# Reading an antibody interface one mutant at a time

The target was a bifunctional inhibitor/plant lipid transfer protein/seed storage helical domain-containing protein from Oryza brachyantha.

Target sequence: MIGECKKYEGWPAEPKVEPSEACCAVWQRANIPCLCAGVTEEKEKVWCMEKVVYVAKFCKKPLQPGYQCGSYTVPPVLGQ

Starting antibody Fv, numbered sequentially along each chain: VH: QVQLQQSGPELVRPGVSVKISCKGSGYTITSYRMHWVKQSHAESLEWIGVIRPRHGKVNYNQKFKDKATMTVDISSSTAYLELARLTSEDSAIYYCAREGPDPNEPDYWGQGTLVTVSS VL: DIVMTQTPKFLLVSAGDKVTITCKASQSSSGLFTWYQQKPGQSPKLLIYYAKYRYTGVPDRFTGSGYGTDFTFTISTVQAEDLAVYFCQQDQFHTSTFGGGTKVEIK

Here is the predicted structure of the unmutated complex.
Amino acid sequence: MIGECKKYEGWPAEPKVEPSEACCAVWQRANIPCLCAGVTEEKEKVWCMEKVVYVAKFCKKPLQPGYQCGSYTVPPVLGQ
Amino acid sequence: QVQLQQSGPELVRPGVSVKISCKGSGYTITSYRMHWVKQSHAESLEWIGVIRPRHGKVNYNQKFKDKATMTVDISSSTAYLELARLTSEDSAIYYCAREGPDPNEPDYWGQGTLVTVSS
Amino acid sequence: DIVMTQTPKFLLVSAGDKVTITCKASQSSSGLFTWYQQKPGQSPKLLIYYAKYRYTGVPDRFTGSGYGTDFTFTISTVQAEDLAVYFCQQDQFHTSTFGGGTKVEIK
């Protein structure tokens, strides 16, 4: 999704790689609604959204559970 | 099962240093950030800092930047907190706490290490 | 620096009462807000993360809410085993701050 974070967001879904400080700095400044507007079902074939959720958590600006990020729905917390 | 086992109590003289250990078991230490927290009394928790064990990268609370040094030995799965030039104000319980990617907050805490600086 | 103002400092309640604790941050954050319970002689335990989600095994009488700078923690029906000090924490990418704590005692 973001150039500095691109290497952390690709298929396959494993392994998850801890993002760099440069990726997290850009993620912290990101406009999430704007980035999420670019997420389509076709783009999900390029961006592993499970990894994008991991990067967001690691960088301390999480995509909240249940958030609709374009075509992708962040998994909800079970029973809550 | 995840456990954080801290080293035992320390009774030290003013002016010396102490090094506290926190051994992680039941998980991969390089996958989780490690926090250190000072408790001076029952209603006082102070964040000291966080270390990323994979690369040794640290972020300190500015208050503790000249007092505390955080390190990790990956081969022994052990994090360390060193406190320099101790004074009576450094007497406290010190905790390590693991932070993982889910939840991305400290979820497991060590039992605490009591440091007492005698006059 | 972020200042966390946690109120009240102390609550003396009866079993079955509702407990409400608030934290106000001096600056808004990305919503990483956490509540801990520390029982006498124990380490802090994670109760609530992301302001409102219960950690694994946490009873549903413990709830959290809030956004921006104002956050609330509630025990809907307090029980004797809930005697503890409760702490809020705001977490940011490079720093973290705890509230001053609330001691809850049961009559």

All structures and effects on binding described here were computed, not measured.

## 1. Light S30D + light F93Y

The mutant light S30D + light F93Y outperformed the starting design in silico and became the parent. Light Phe93 in CDR-L3 had lain against target Glu21, Cys24, Gln28, Cys59 and Lys60. Tyrosine kept that packing and added a hydrogen bond to Glu21, as its hydroxyl allows. In CDR-L1, light Asp30 rested against target Lys61, which serine had only grazed. Heavy Pro101 and Asn104 lost some packing, and neither change could be credited alone.

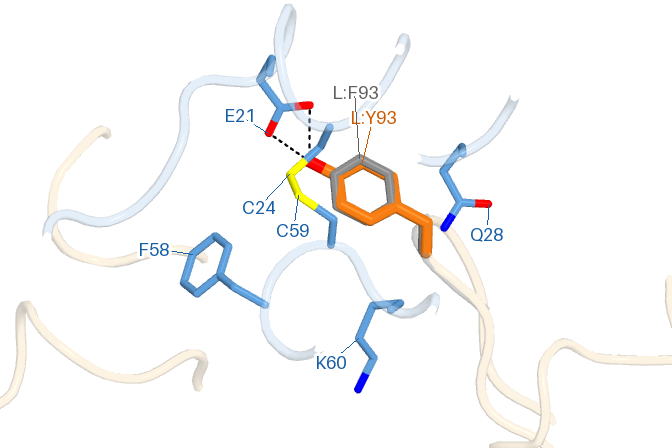
Light F93Y among target Glu21, Cys24, Gln28, Cys59 and Lys60, with the old side chain gray, the new one orange and target residues blue. In every panel, a dashed line is a polar contact in that particular model; only those that persist from model to model count as bonds in the text.

## 2. Heavy N104Q + light Y50S

Heavy N104Q + light Y50S was expected to reduce affinity sharply, and the mutant could not be placed reliably on the target. In the parent, heavy Asn104 in CDR-H3 hydrogen-bonded to the backbone of target Lys57, while light Tyr50 in CDR-L2 covered target Pro62, Gln64 and Pro65. A longer amide could have misaligned that bond, or losing the ring could have uncovered the prolines.

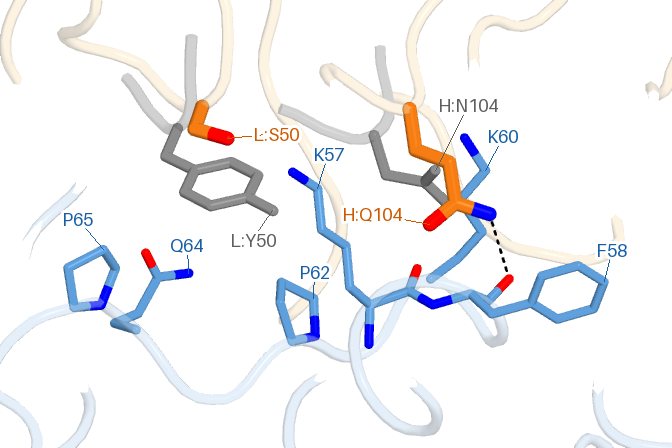
Heavy N104Q + light Y50S with target Lys57, Lys60, Pro62, Gln64 and Pro65.

## 3. Heavy R33D

Heavy R33D underperformed badly in silico. Heavy Arg33 in CDR-H1 had packed against target Phe58 and hydrogen-bonded to its backbone. Aspartate removed a positive charge near target Lys60 but made no stable contact, and heavy Arg52 lost its salt bridges to target Glu18 and Glu21. Arginine's reach and hydrogen bonding apparently outweighed any repulsion.

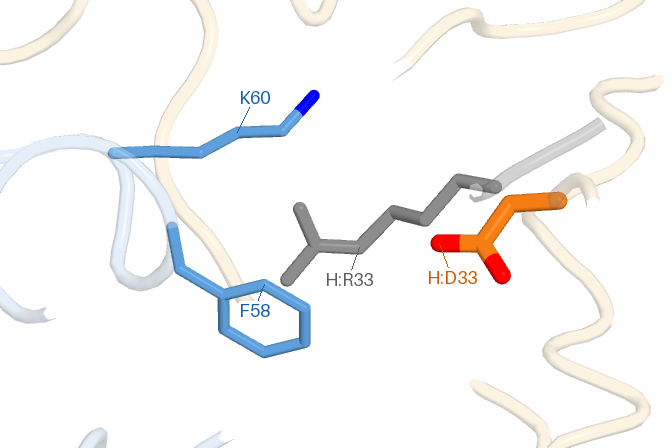
Heavy R33D beside target Phe58 and Lys60.

## 4. Light Y49L

The framework change light Y49L brought a large drop in predicted affinity. Leucine packed against target Val77, which tyrosine had only brushed, but heavy Asp102 lost its salt bridge to target Lys57 and heavy Asn104 loosened its hold. New contacts elsewhere did not compensate. The tyrosine may have mattered mainly as a support for CDR-H3.

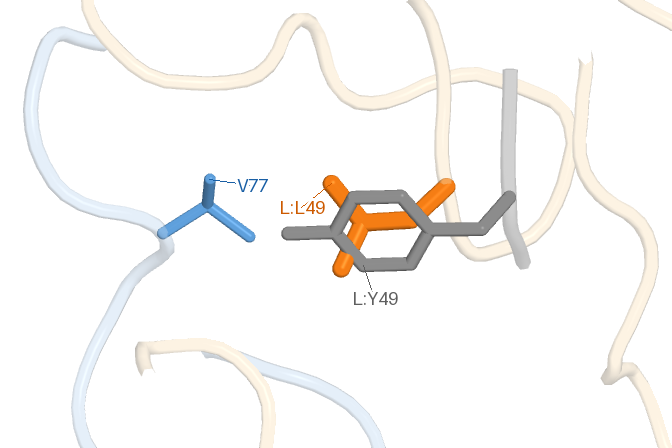
Light Y49L next to target Val77.

## 5. Light Q92E

With light Q92E, predicted affinity stayed about level, and the parent was retained. Both glutamine and glutamate at this CDR-L3 position made only glancing contact with target Lys60. The added negative charge found no salt bridge, which probably explained its lack of effect.

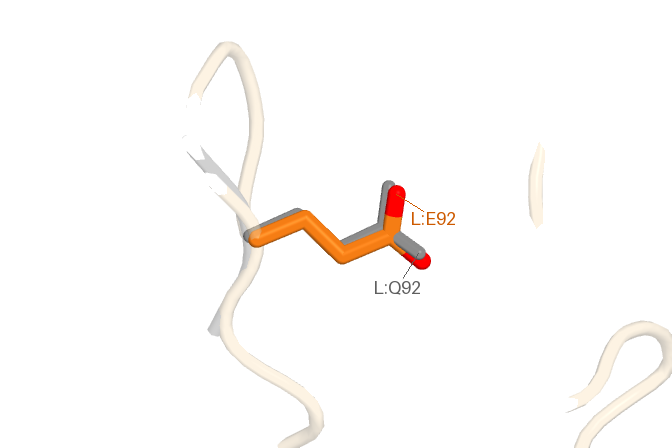
Light Q92E, with no target residue close enough to draw.

## 6. Light Y93H

The light Y93H mutant underperformed the parent in silico. Histidine still packed against target Cys24 and Gln28, but gave up tyrosine's hydrogen bond to Glu21 and its packing on Glu21, Cys59 and Lys60. The smaller ring seemed unable to span the site.

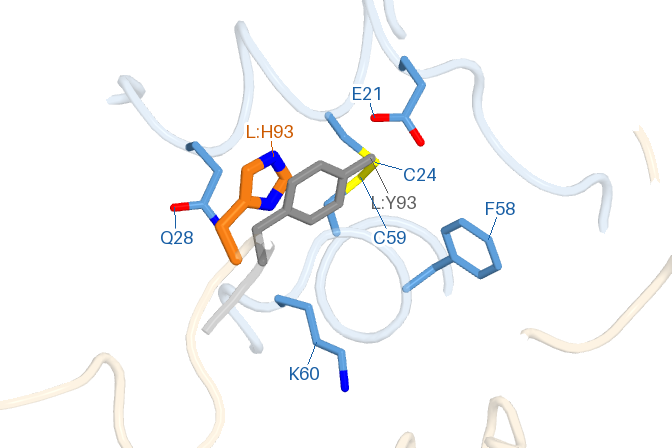
Light Y93H among target Glu21, Cys24, Gln28, Cys59 and Lys60.

## 7. Light R54T

Light R54T was expected to reduce affinity greatly. This CDR-L2 residue hydrogen-bonded to target Gln80 through its own backbone, and threonine preserved that bond. The contacts therefore did not explain the loss.

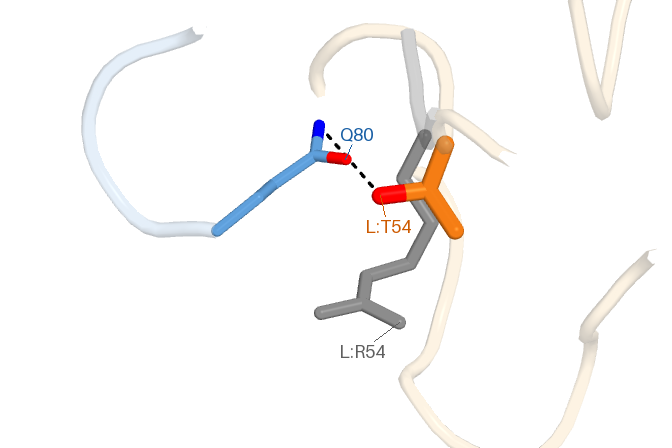
Light R54T near target Gln80.

## 8. Light Y49K + light Y53P

Combining light Y49K + light Y53P left the mutant far behind the parent in silico, without a dependable binding mode. Light Tyr53 in CDR-L2 had spread over target Pro65, Val77 and Gln80, a surface proline could hardly cover. Lysine also replaced the framework tyrosine that had already proved sensitive, so either change could have been responsible.

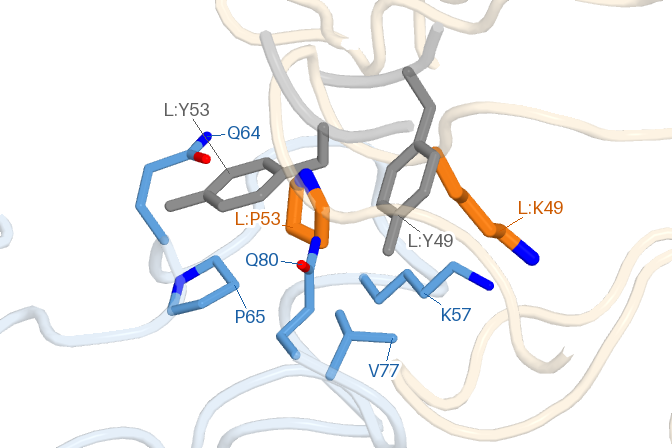
Light Y49K + light Y53P with target Lys57, Gln64, Pro65, Val77 and Gln80.

## 9. Heavy R54K

Heavy R54K was expected to enhance affinity, and this mutant became the parent. In CDR-H2, heavy Arg54 had been only marginally in contact with target Glu18, whereas lysine formed a salt bridge with it. Heavy Ser31 gained a hydrogen bond to the same glutamate as heavy Arg52 released it. With the charge unchanged, the benefit probably came from better geometry.

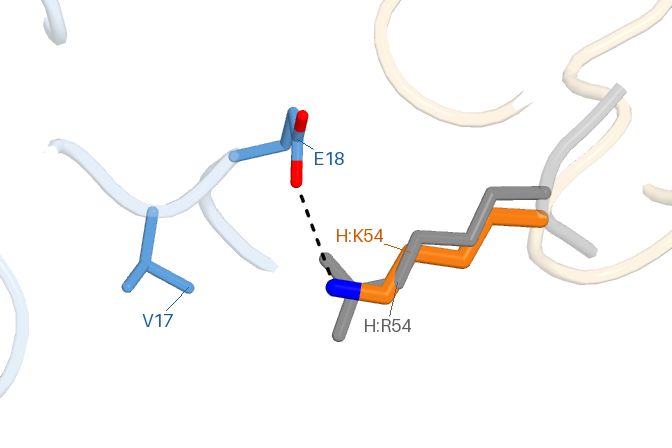
Heavy R54K beside target Val17 and Glu18.

## 10. Light G31F

Light G31F performed about as well as the parent in silico and was not adopted. Glycine at this CDR-L1 position had no lasting contact, while phenylalanine packed against target Pro62 and Gln64. The ring fitted, but the extra contact alone brought no clear advantage.

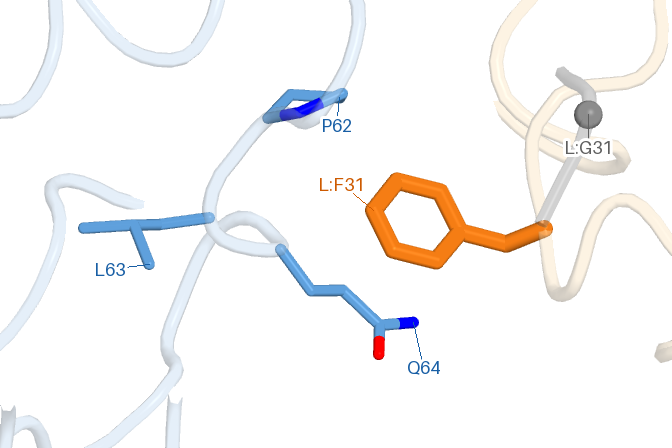
Light G31F near target Pro62, Leu63 and Gln64, with the old binder laid onto the new pose.

## 11. Heavy R33Q + light R54H

Predicted affinity fell steeply with heavy R33Q + light R54H. Heavy Gln33 scarcely reached target Phe58 and lacked arginine's hydrogen bond to its backbone, while light His54 lost the bond to target Gln80. Heavy Arg52 also let go of target Pro19 and Glu21, and a new salt bridge from light Asp30 to target Lys61 did not compensate. The result echoed the earlier single changes at both positions without separating their effects.

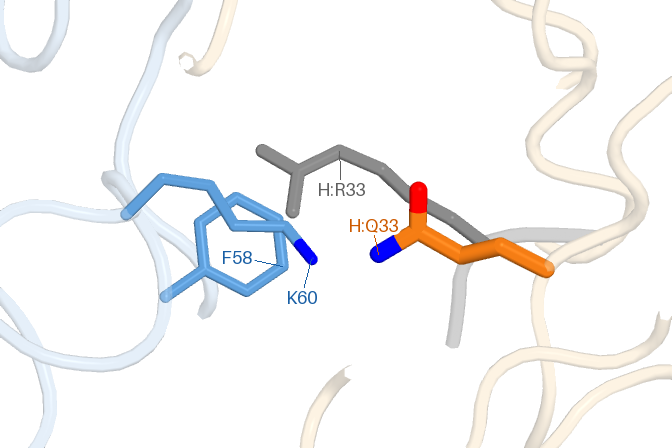
Heavy R33Q beside target Phe58 and Lys60.

## 12. Heavy P101I + light G31F

Heavy P101I + light G31F outperformed the parent in silico, and both changes were carried forward. Heavy Pro101 in CDR-H3 had no stable contact in the parent, but isoleucine packed against target Tyr54 and Phe58, aromatic partners well suited to a branched hydrocarbon. Light Phe31 again met target Pro62 and Gln64. Since G31F alone had been neutral on the same parent, isoleucine probably supplied the gain, though the pair may have cooperated.

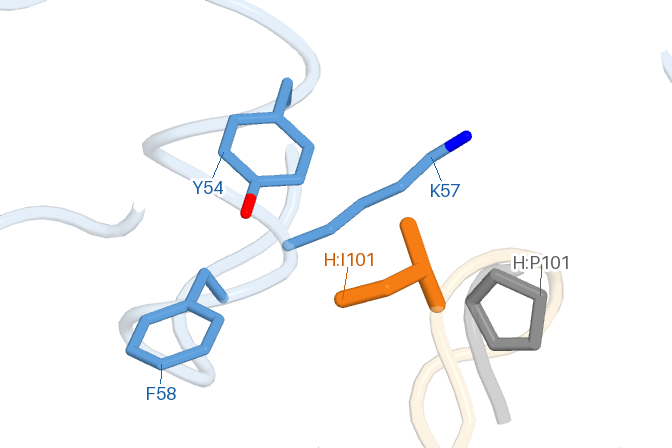
Heavy P101I with target Tyr54, Lys57 and Phe58.

## 13. Heavy P103I

Heavy P103I was expected to reduce affinity. Neither residue at this CDR-H3 position held a contact with the target. Elsewhere, heavy Ser31 and Lys54 lost target Glu18, although heavy Arg52 regained it. Proline may have helped indirectly by constraining the loop.

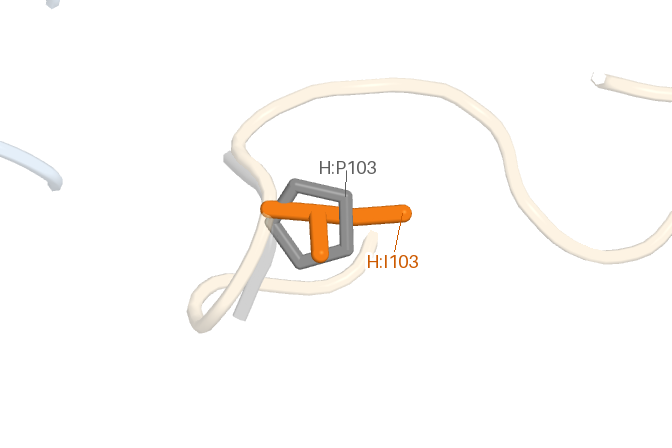
Heavy P103I, with no target residue close enough to draw.

## 14. Heavy S31N + light Y53N

The mutant heavy S31N + light Y53N underperformed by a wide margin in silico. Heavy Asn31 lost serine's hydrogen bond to target Glu18. Light Asn53 gained one to target Gln64 but surrendered tyrosine's packing on Pro65, Val77 and Gln80. Heavy Lys54 also lost its salt bridge. A small amide was plausibly a poor substitute for a broad ring, but the two changes were not tested separately.

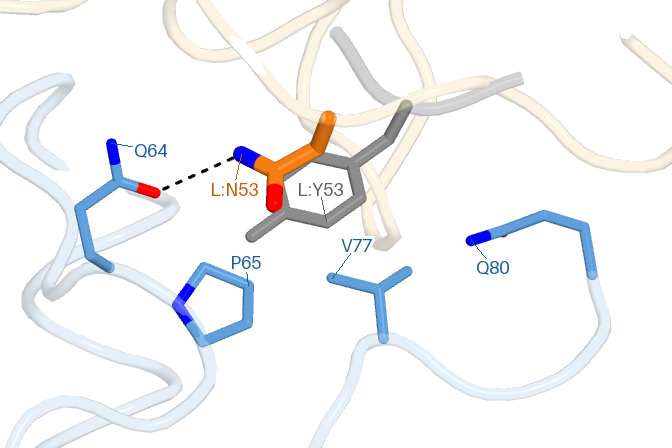
Light Y53N with target Gln64, Pro65, Val77 and Gln80.

## 15. Heavy H55R

Heavy H55R left predicted affinity essentially unchanged, so the parent stood. Neither histidine nor arginine at this CDR-H2 position engaged the target consistently, and the added positive charge apparently had no partner.

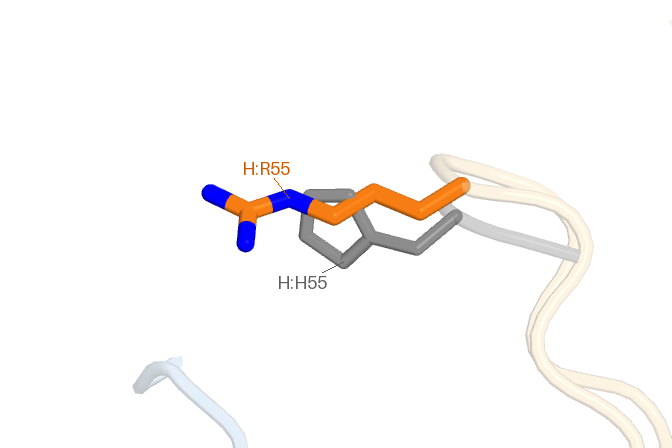
Heavy H55R, with no target residue close enough to draw.

## 16. Heavy E99A + light Y93V

A large reduction in affinity was expected for heavy E99A + light Y93V, whose placement on the target was uncertain. Heavy Glu99 in CDR-H3 had formed a salt bridge with target Lys60, while light Tyr93 packed against that lysine and hydrogen-bonded to target Glu21. Alanine lacks the charge and valine the ring and hydroxyl, so either loss could have undermined the site.

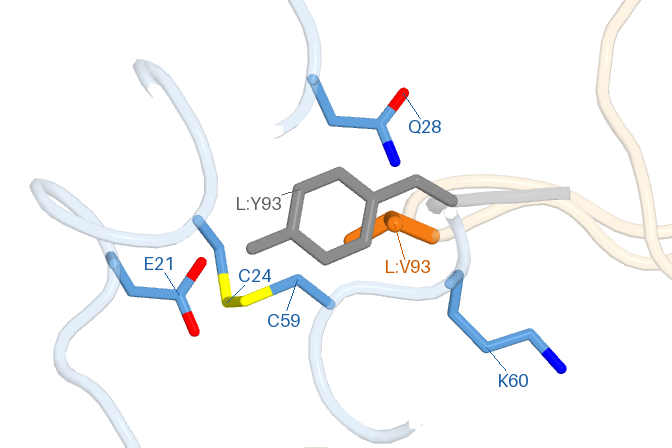
Light Y93V laid onto the parent's pose, with target Glu21, Cys24, Gln28, Cys59 and Lys60.

## 17. Heavy I101V + heavy E105D

Heavy I101V + heavy E105D fell well short of the parent in silico. Each change shortened a CDR-H3 side chain by one carbon. Heavy Val101 kept target Tyr54 but lost Phe58, and heavy Asp105 lacked glutamate's salt bridge to target Lys60. The antibody also shifted, with heavy Ser31 leaving target Glu18 for Lys16 and Tyr54. Reach seemed to matter at one or both positions.

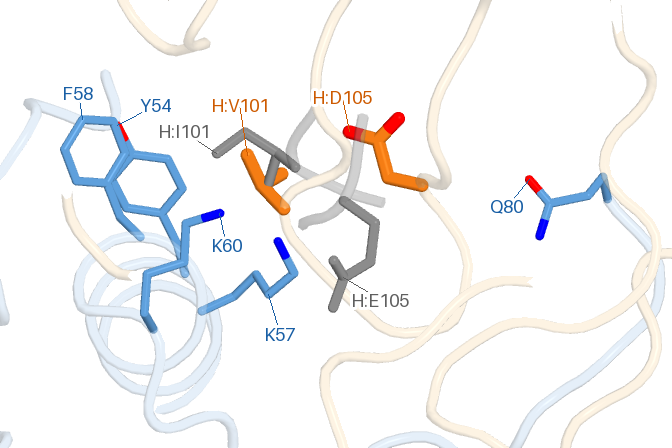
Heavy I101V + heavy E105D with target Tyr54, Lys57, Phe58 and Lys60.

## 18. Light F31N + light Y93N

Light F31N + light Y93N was expected to reduce affinity severely, and no convincing complex emerged. Small amides replaced both the ring on target Pro62 and Gln64 and the ring on target Cys24, Gln28, Cys59 and Lys60. Earlier results made light position 93 the likelier cause, but this mutant did not isolate it.

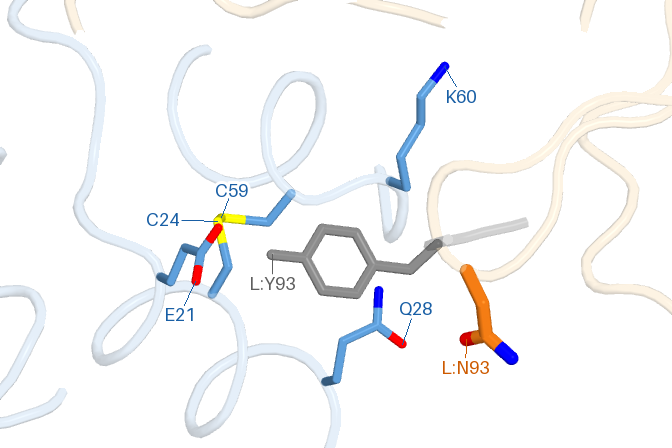
Light Y93N among target Glu21, Cys24, Gln28, Cys59 and Lys60.

## What the predictions favored

The best design was mutant 12, carrying heavy R54K + heavy P101I + light S30D + light G31F + light F93Y. It far outperformed the start in silico, and its interface was predicted with confidence.

Final sequence: VH: QVQLQQSGPELVRPGVSVKISCKGSGYTITSYRMHWVKQSHAESLEWIGVIRPKHGKVNYNQKFKDKATMTVDISSSTAYLELARLTSEDSAIYYCAREGIDPNEPDYWGQGTLVTVSS VL: DIVMTQTPKFLLVSAGDKVTITCKASQSSDFLFTWYQQKPGQSPKLLIYYAKYRYTGVPDRFTGSGYGTDFTFTISTVQAEDLAVYFCQQDQYHTSTFGGGTKVEIK

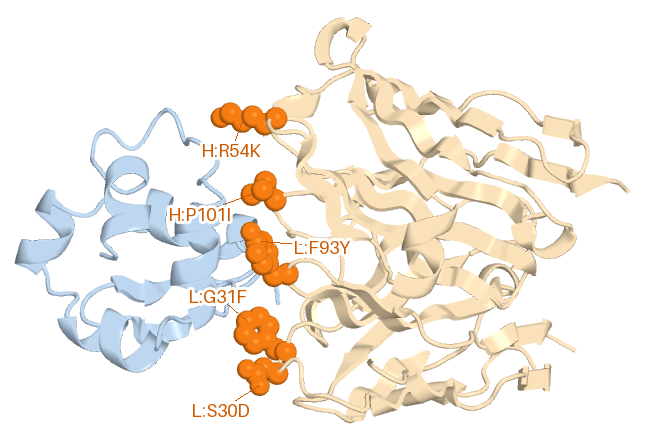
The final complex, with the target pale blue, the binder pale orange and side chains that differ from the start as orange spheres.

The predictions favored acidic side chains around the target's lysines: heavy Glu99, heavy Glu105 and light Asp91 for Lys60, and heavy Asp102 for Lys57, whose backbone bonded to heavy Asn104. The target's glutamates called for basic residues and hydrogen-bond donors. Heavy Lys54 and Ser31 served Glu18, while heavy Arg52, light Tyr93 and light His94 served Glu21.

Packing favored long or broad side chains. Heavy Arg33 and Ile101 covered target Phe58, light Tyr93 spanned the site around target Cys24 and Cys59, and light Tyr50 and Tyr53 lay along the target's proline-rich loop.

The models argued against shrinking these residues, or replacing light Tyr49, light Arg54 or heavy Pro103, whose side chains seemed important despite little direct contact. Adding charge without a partner in reach offered no predicted benefit.